Student: Which surface of this utrophin-like protein from Ecdysozoa does the minibinder cover?

Target: QQVDGPSATTLKYQRQKDERVDVQKKTFAKWINSQLEKVTEAPISDLFTDLQDGQKLLVLLEMLCGEKVKPERGKMRVHYLNNVNKALQILEKNNVKLVNISNNDIVDGSPKLTLGLVWSIILHWQVKDVMKDMVSVDNDNNY

Starting binder: MSEAEYLLEVIKEMRRILRTSRISKKLIDKIKKFAEYLVKIPEELKDFVADDDEDEEYAKQILELAKEILKEIRKKRKQ

The predicted pose of the binder on its target:
Amino acid sequence: QQVDGPSATTLKYQRQKDERVDVQKKTFAKWINSQLEKVTEAPISDLFTDLQDGQKLLVLLEMLCGEKVKPERGKMRVHYLNNVNKALQILEKNNVKLVNISNNDIVDGSPKLTLGLVWSIILHWQVKDVMKDMVSVDNDNNY
Amino acid sequence: MSEAEYLLEVIKEMRRILRTSRISKKLIDKIKKFAEYLVKIPEELKDFVADDDEDEEYAKQILELAKEILKEIRKKRKQ
């Protein structure tokens, strides 16, 4: 074990954090895939890499809110940035709060900011879906 | 209002609706799955909805309500 590396205690703590991030990553990927399956879109396997080009995000948002946006299919960073920016604009139009998250963060695969983006999407649409059904219960009670 | 405060209000409403006699099995399942996400990833709740100590209290209440909802669903399905 090299003297210049982190201590054994630090390495154990970092491993525990990595395991927590891995659970979060898999949980959110599972949610996304349950939505993509509804439109017969191929699933993602790694949240941090498979959202970088913005294309899956645009498919997901079209399914969730109906806004159709043509993705750029190029493989250059500028195409990824443009696609993710389009996704962020759709989210802003739908009143999804995105504090301190930029298209660069997603294209770079930032674990925390990618998780934050996806959690904001899950929160907004999962809550909206449940609330819609809860309003239907109240309306039925009025008859 | 903060994301944590908004989420807390939503969870309170889910609990209220869960107690009605007209709630569908499908809606109960949606509420259950949402609460299970909240309980399984408590550190993620802090990371996503709270960035300071003020929001930490809301996150704590959110977790407690999520646990309560799951308990009420178990009771409902046994009856």

Tutor: Mainly a helical stretch of the target, from G116 to D138. It offers greasy side chains at W119, L123, V127, V130, M131 and M134, and acids at D129, D133 and D138. None of these binders has been made or assayed, so every structure and outcome is a prediction.

Student: What does E3D/E13M/K30R do to the binder?

Tutor: It ranks worse, and the starting design stays the incumbent. Originally, binder E3 grazes the target, E13 lies against target M134 near the like-charged D138, and K30 forms salt bridges with target D129 and D133. The variant has no reliably modelled placement, so the contacts cannot identify the costly swap.

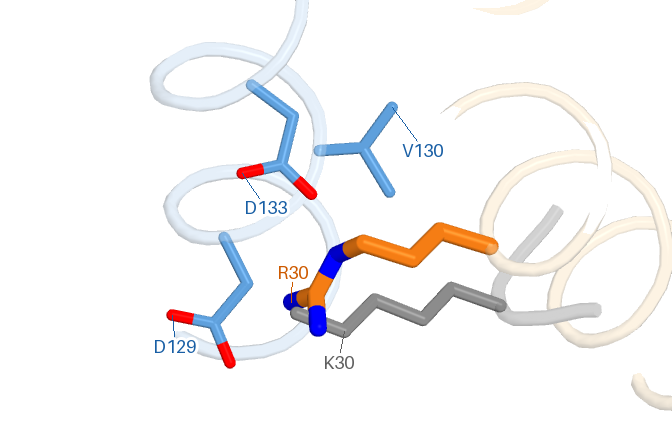
K30R beside target D129, V130 and D133, with the old side chain gray, the new one orange and target residues blue. These views use one predicted model apiece and draw its polar contacts as dashes; the text follows the consensus of the predictions, so the two can differ.

Student: And E13R/S21K/Y37N?

Tutor: Predicted affinity rises, making this the incumbent. In the binder's first helix, R13 keeps the contact with target M134 and turns a likely repulsion from D138 into a salt bridge. In the second helix, N37 trades tyrosine's packing on target T27 for a hydrogen bond to Q126. Loop position 21 makes no lasting contact either way. The charge reversal is a plausible cause, but the swaps arrive together.

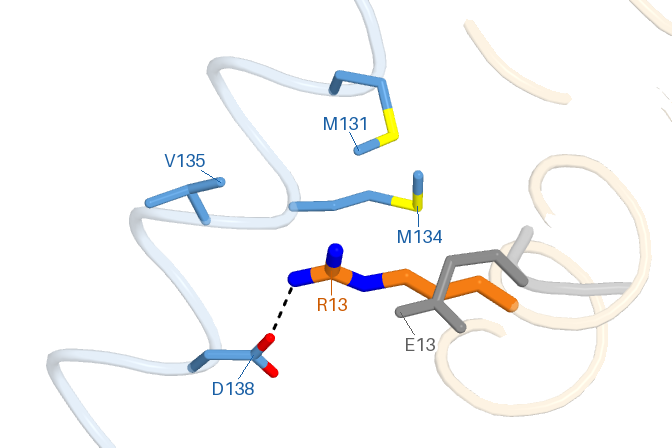
E13R with target M131, M134, V135 and D138.

Student: How does E3M/L27F/F34Y fare?

Tutor: It is computed to be strongly unfavorable and is dropped. In the incumbent, binder E3 touches target K97, L27 rests on D133 and M134, and F34 on L123 and V127. Tyrosine might push a hydroxyl into that greasy patch, but without a trustworthy structure this is a guess.

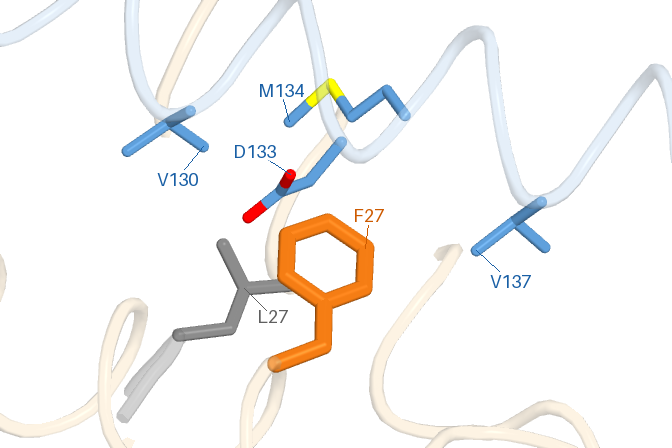
L27F with target V130, D133, M134 and V137.

Student: What about N37S alone?

Tutor: It is predicted to be harmless, with no gain, so N37 stays. The shorter serine loses the hydrogen bond to target Q126 and only brushes it and W119. That bond seems dispensable here, although small shifts elsewhere may compensate.

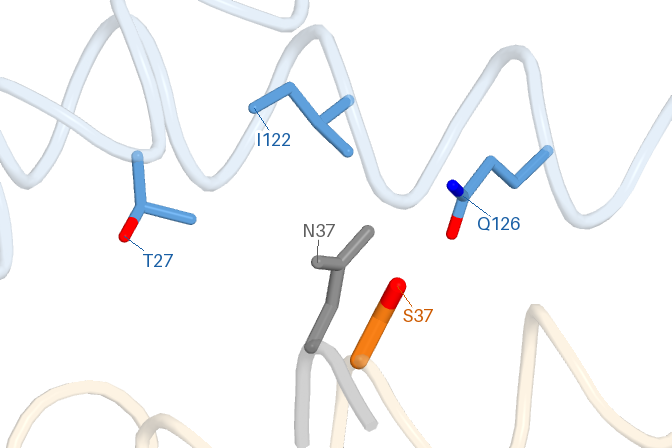
N37S with target T27, I122 and Q126.

Student: Where does K30E/F34Y/E44K land?

Tutor: It ranks far worse, with no dependable binding position, and the incumbent stands. Both charge reversals could create repulsion: binder K30 pairs with target D129 and D133, and E44, in the third helix, with target R20. F34Y features in another steep drop, but again in company.

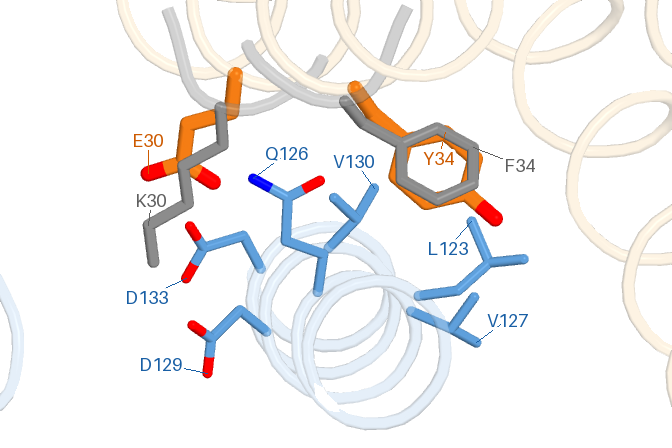
K30E and F34Y with target L123, Q126, V127, D129, V130 and D133.

Student: What happens with R13K?

Tutor: Predicted affinity holds about level, and R13 stays. Lysine keeps the salt bridge to target D138 and the contact with M134, and also touches M131. Either long, positive side chain appears to serve.

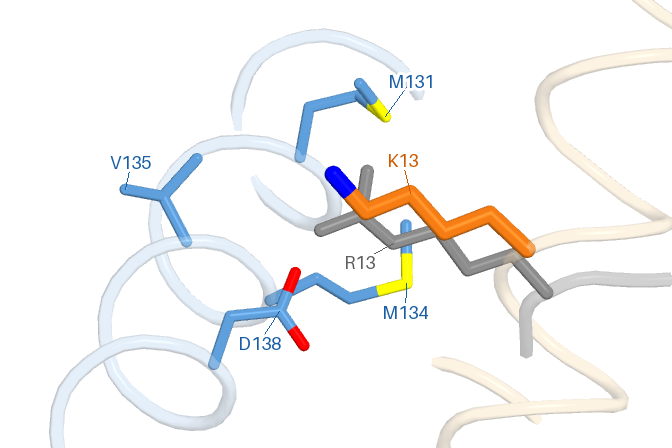
R13K with target M131, M134, V135 and D138.

Student: And M14R, next door?

Tutor: The binder is far less likely to bind, by the model, so M14 stays. Methionine nestles against target V130 and M134, whereas the variant has no convincing placement. This single swap suggests that a charged group is poorly tolerated on that nonpolar surface.

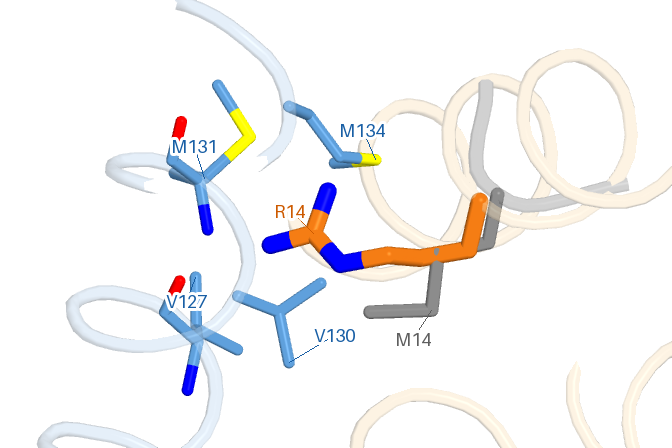
M14R, laid onto the earlier design's pose, with target V127, V130, M131 and M134.

Student: What does E44L/F48Q do in the third helix?

Tutor: It is computed to be favorable and becomes the incumbent. Binder position 44 gives up contact with target K17 and a salt bridge to R20, and as leucine it settles on L115 and W119. Position 48 leaves target I101, K112 and L113; as glutamine it hydrogen-bonds to the backbone of V99 and lies against W119. The pair may fit better around the tryptophan, though neither swap can take sole credit.

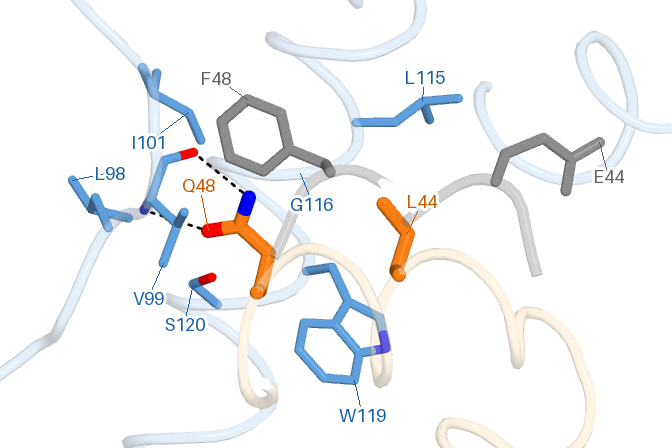
F48Q and E44L, with the old binder laid onto the new pose, beside target L98, V99, I101, L115, G116, W119 and S120.

Student: How about R13K/K26R/E43D?

Tutor: It ranks about the same and is not kept. Binder positions 13 and 43 retain their salt bridges to target D138 and R20. Position 26, previously without a stable contact, gains one to target D133. An extra ion pair need not pay, perhaps because water competes for exposed charges.

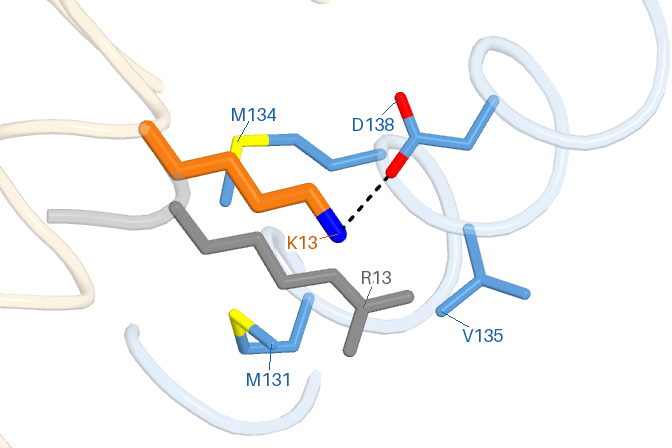
R13K with target M131, M134, V135 and D138.

Student: What comes of F34L?

Tutor: Predicted affinity rises sharply, and this becomes the incumbent. Phenylalanine touches target L123 and V127; leucine keeps both and adds Q126 and V130. Binder L38 also reaches target L123. The smaller, branched side chain probably lets the helices seat together more snugly than a rigid ring does.

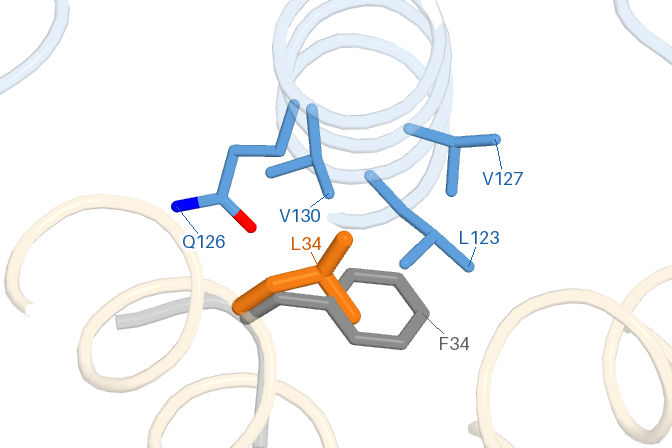
F34L with target L123, Q126, V127 and V130.

Student: And I41N, in the loop before the third helix?

Tutor: It is predicted to be helpful and is carried forward. Isoleucine leans on target Q24 and F28, while asparagine hydrogen-bonds to Q24 and rests against W119. Binder N37 gains a hydrogen bond to that tryptophan, and L44 now reaches target F28, although binder R16 loses its salt bridge to D138. A small amide seems to suit this partly polar spot.

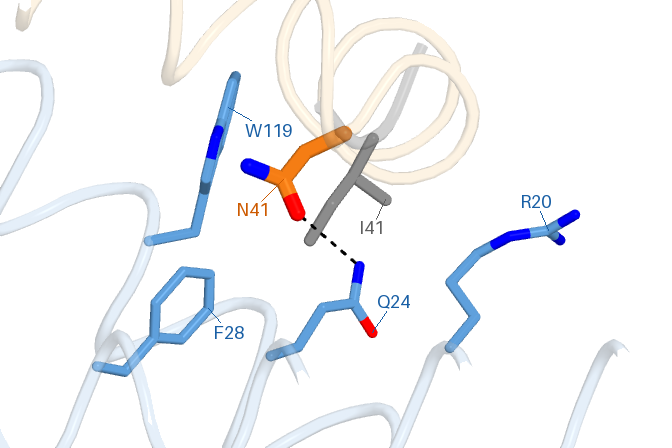
I41N with target R20, Q24, F28 and W119.

Student: What is the result of Y6H/N37K/Q48L?

Tutor: It ranks far worse and is discarded. Binder position 6 loses its faint contact with target V127 and M131. Lysine at 37 still hydrogen-bonds to target Q126 but only packs against W119. Leucine at 48 cannot make glutamine's bond to the target V99 backbone, and leaves W119. Binder L34 also slips off target L123 and Q126. Any of these losses could contribute.

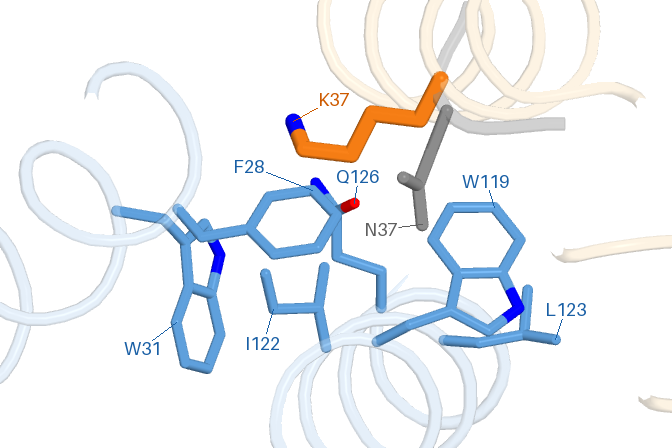
N37K with target F28, W31, W119, I122, L123 and Q126.

Student: What does L27F do by itself?

Tutor: It is predicted to be harmless, but no better, so L27 stays. The ring adds target V130 and V137 to leucine's contacts with D133 and M134, while binder L38 loses target L123. This points suspicion for the E3M/L27F/F34Y drop toward the other swaps, though the surrounding binder has changed since.

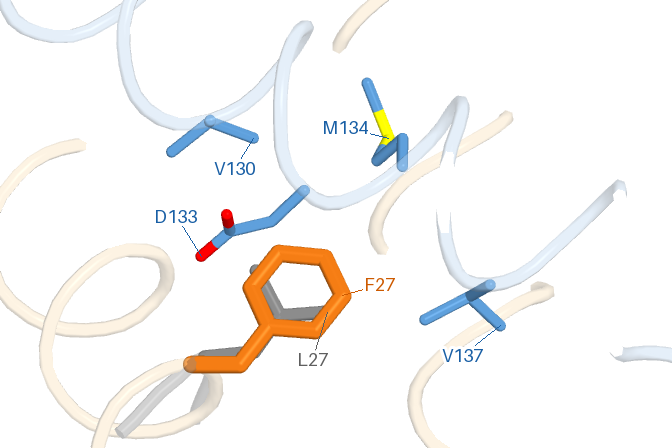
L27F with target V130, D133, M134 and V137.

Student: And K33Y?

Tutor: The computed effect is neutral, and K33 stays. Both side chains merely skim target Q126, so this second-helix position probably lies too far out to matter much.

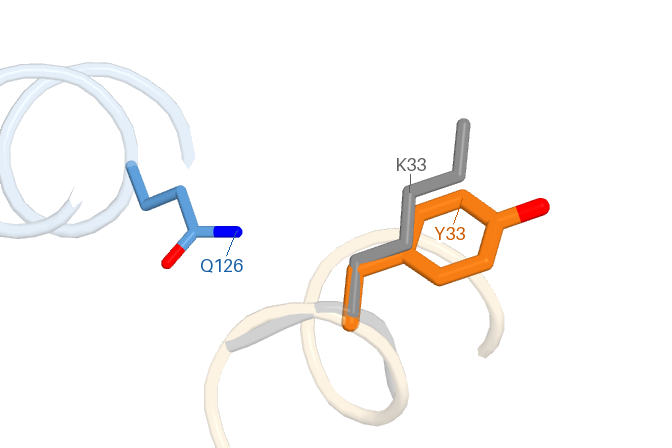
K33Y with target Q126.

Student: How does L34R/L45F compare?

Tutor: Predicted affinity falls steeply, and the incumbent stands. Arginine at binder position 34 gains a salt bridge to target D129 and a hydrogen bond to the Q126 backbone, but abandons L123, V127 and V130. Position 45 touches target W119 with either side chain, while binder V49 loses it and M14 loses target V130. Lost nonpolar packing probably outweighs the new bonds, though L45F may share the blame.

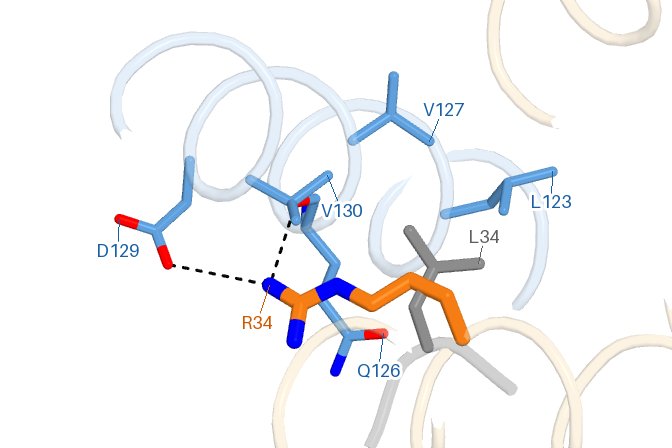
L34R with target L123, Q126, V127, D129 and V130.

Student: What about E3D/I31A?

Tutor: It ranks about level and is not adopted. Binder position 3 goes from grazing target N95 and K97 to resting on K97, and position 31 hardly meets target V130 either way. Binder L34 and L38 lose target L123, and L44 loses L115; the contacts do not explain why this costs so little.

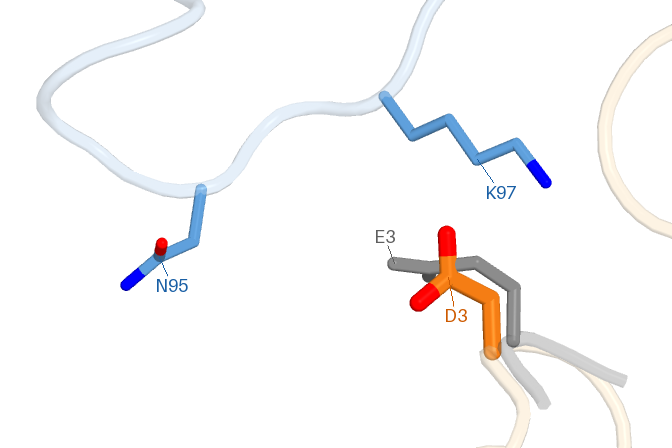
E3D with target N95 and K97.

Student: Which design is best overall?

Tutor: The one carrying E13R/S21K/F34L/Y37N/I41N/E44L/F48Q. It ranks far better than the start, and its interface is predicted with confidence.

Final binder: MSEAEYLLEVIKRMRRILRTKRISKKLIDKIKKLAENLVKNPELLKDQVADDDEDEEYAKQILELAKEILKEIRKKRKQ

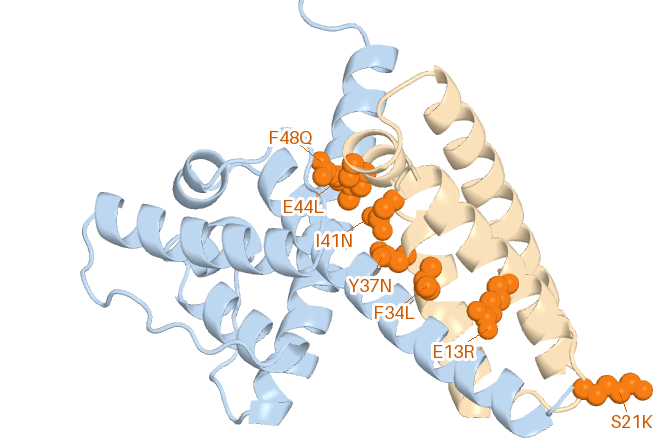
The whole final complex, with the target pale blue, the binder pale orange and the side chains that differ from the start as orange spheres.

Student: So what does this target want from a binder?

Tutor: The predictions favor nonpolar side chains along its greasy stripe. Binder V10, M14, I17 and L27 cover the stretch from target V127 to M134, while L34 and L38 meet L123. Leucine clearly outranks phenylalanine at 34, whereas 27 accepts either.

Around target W119, they favor a mixture: aliphatic L44, L45 and V49 for packing, with amides at binder 41 and 48 to hydrogen-bond to target Q24 and the V99 backbone. Asparagine suits 37, though serine does as well in an earlier design. At the acidic edge, they favor arginine or lysine at binder 13 for target D138, and retain K30 for D129 and D133.

They argue against arginine at binder 14. Arginine or tyrosine at 34 and an acid at 30 also look risky, although each appears only alongside other swaps. Above all, avoid trading close nonpolar packing for an extra salt bridge.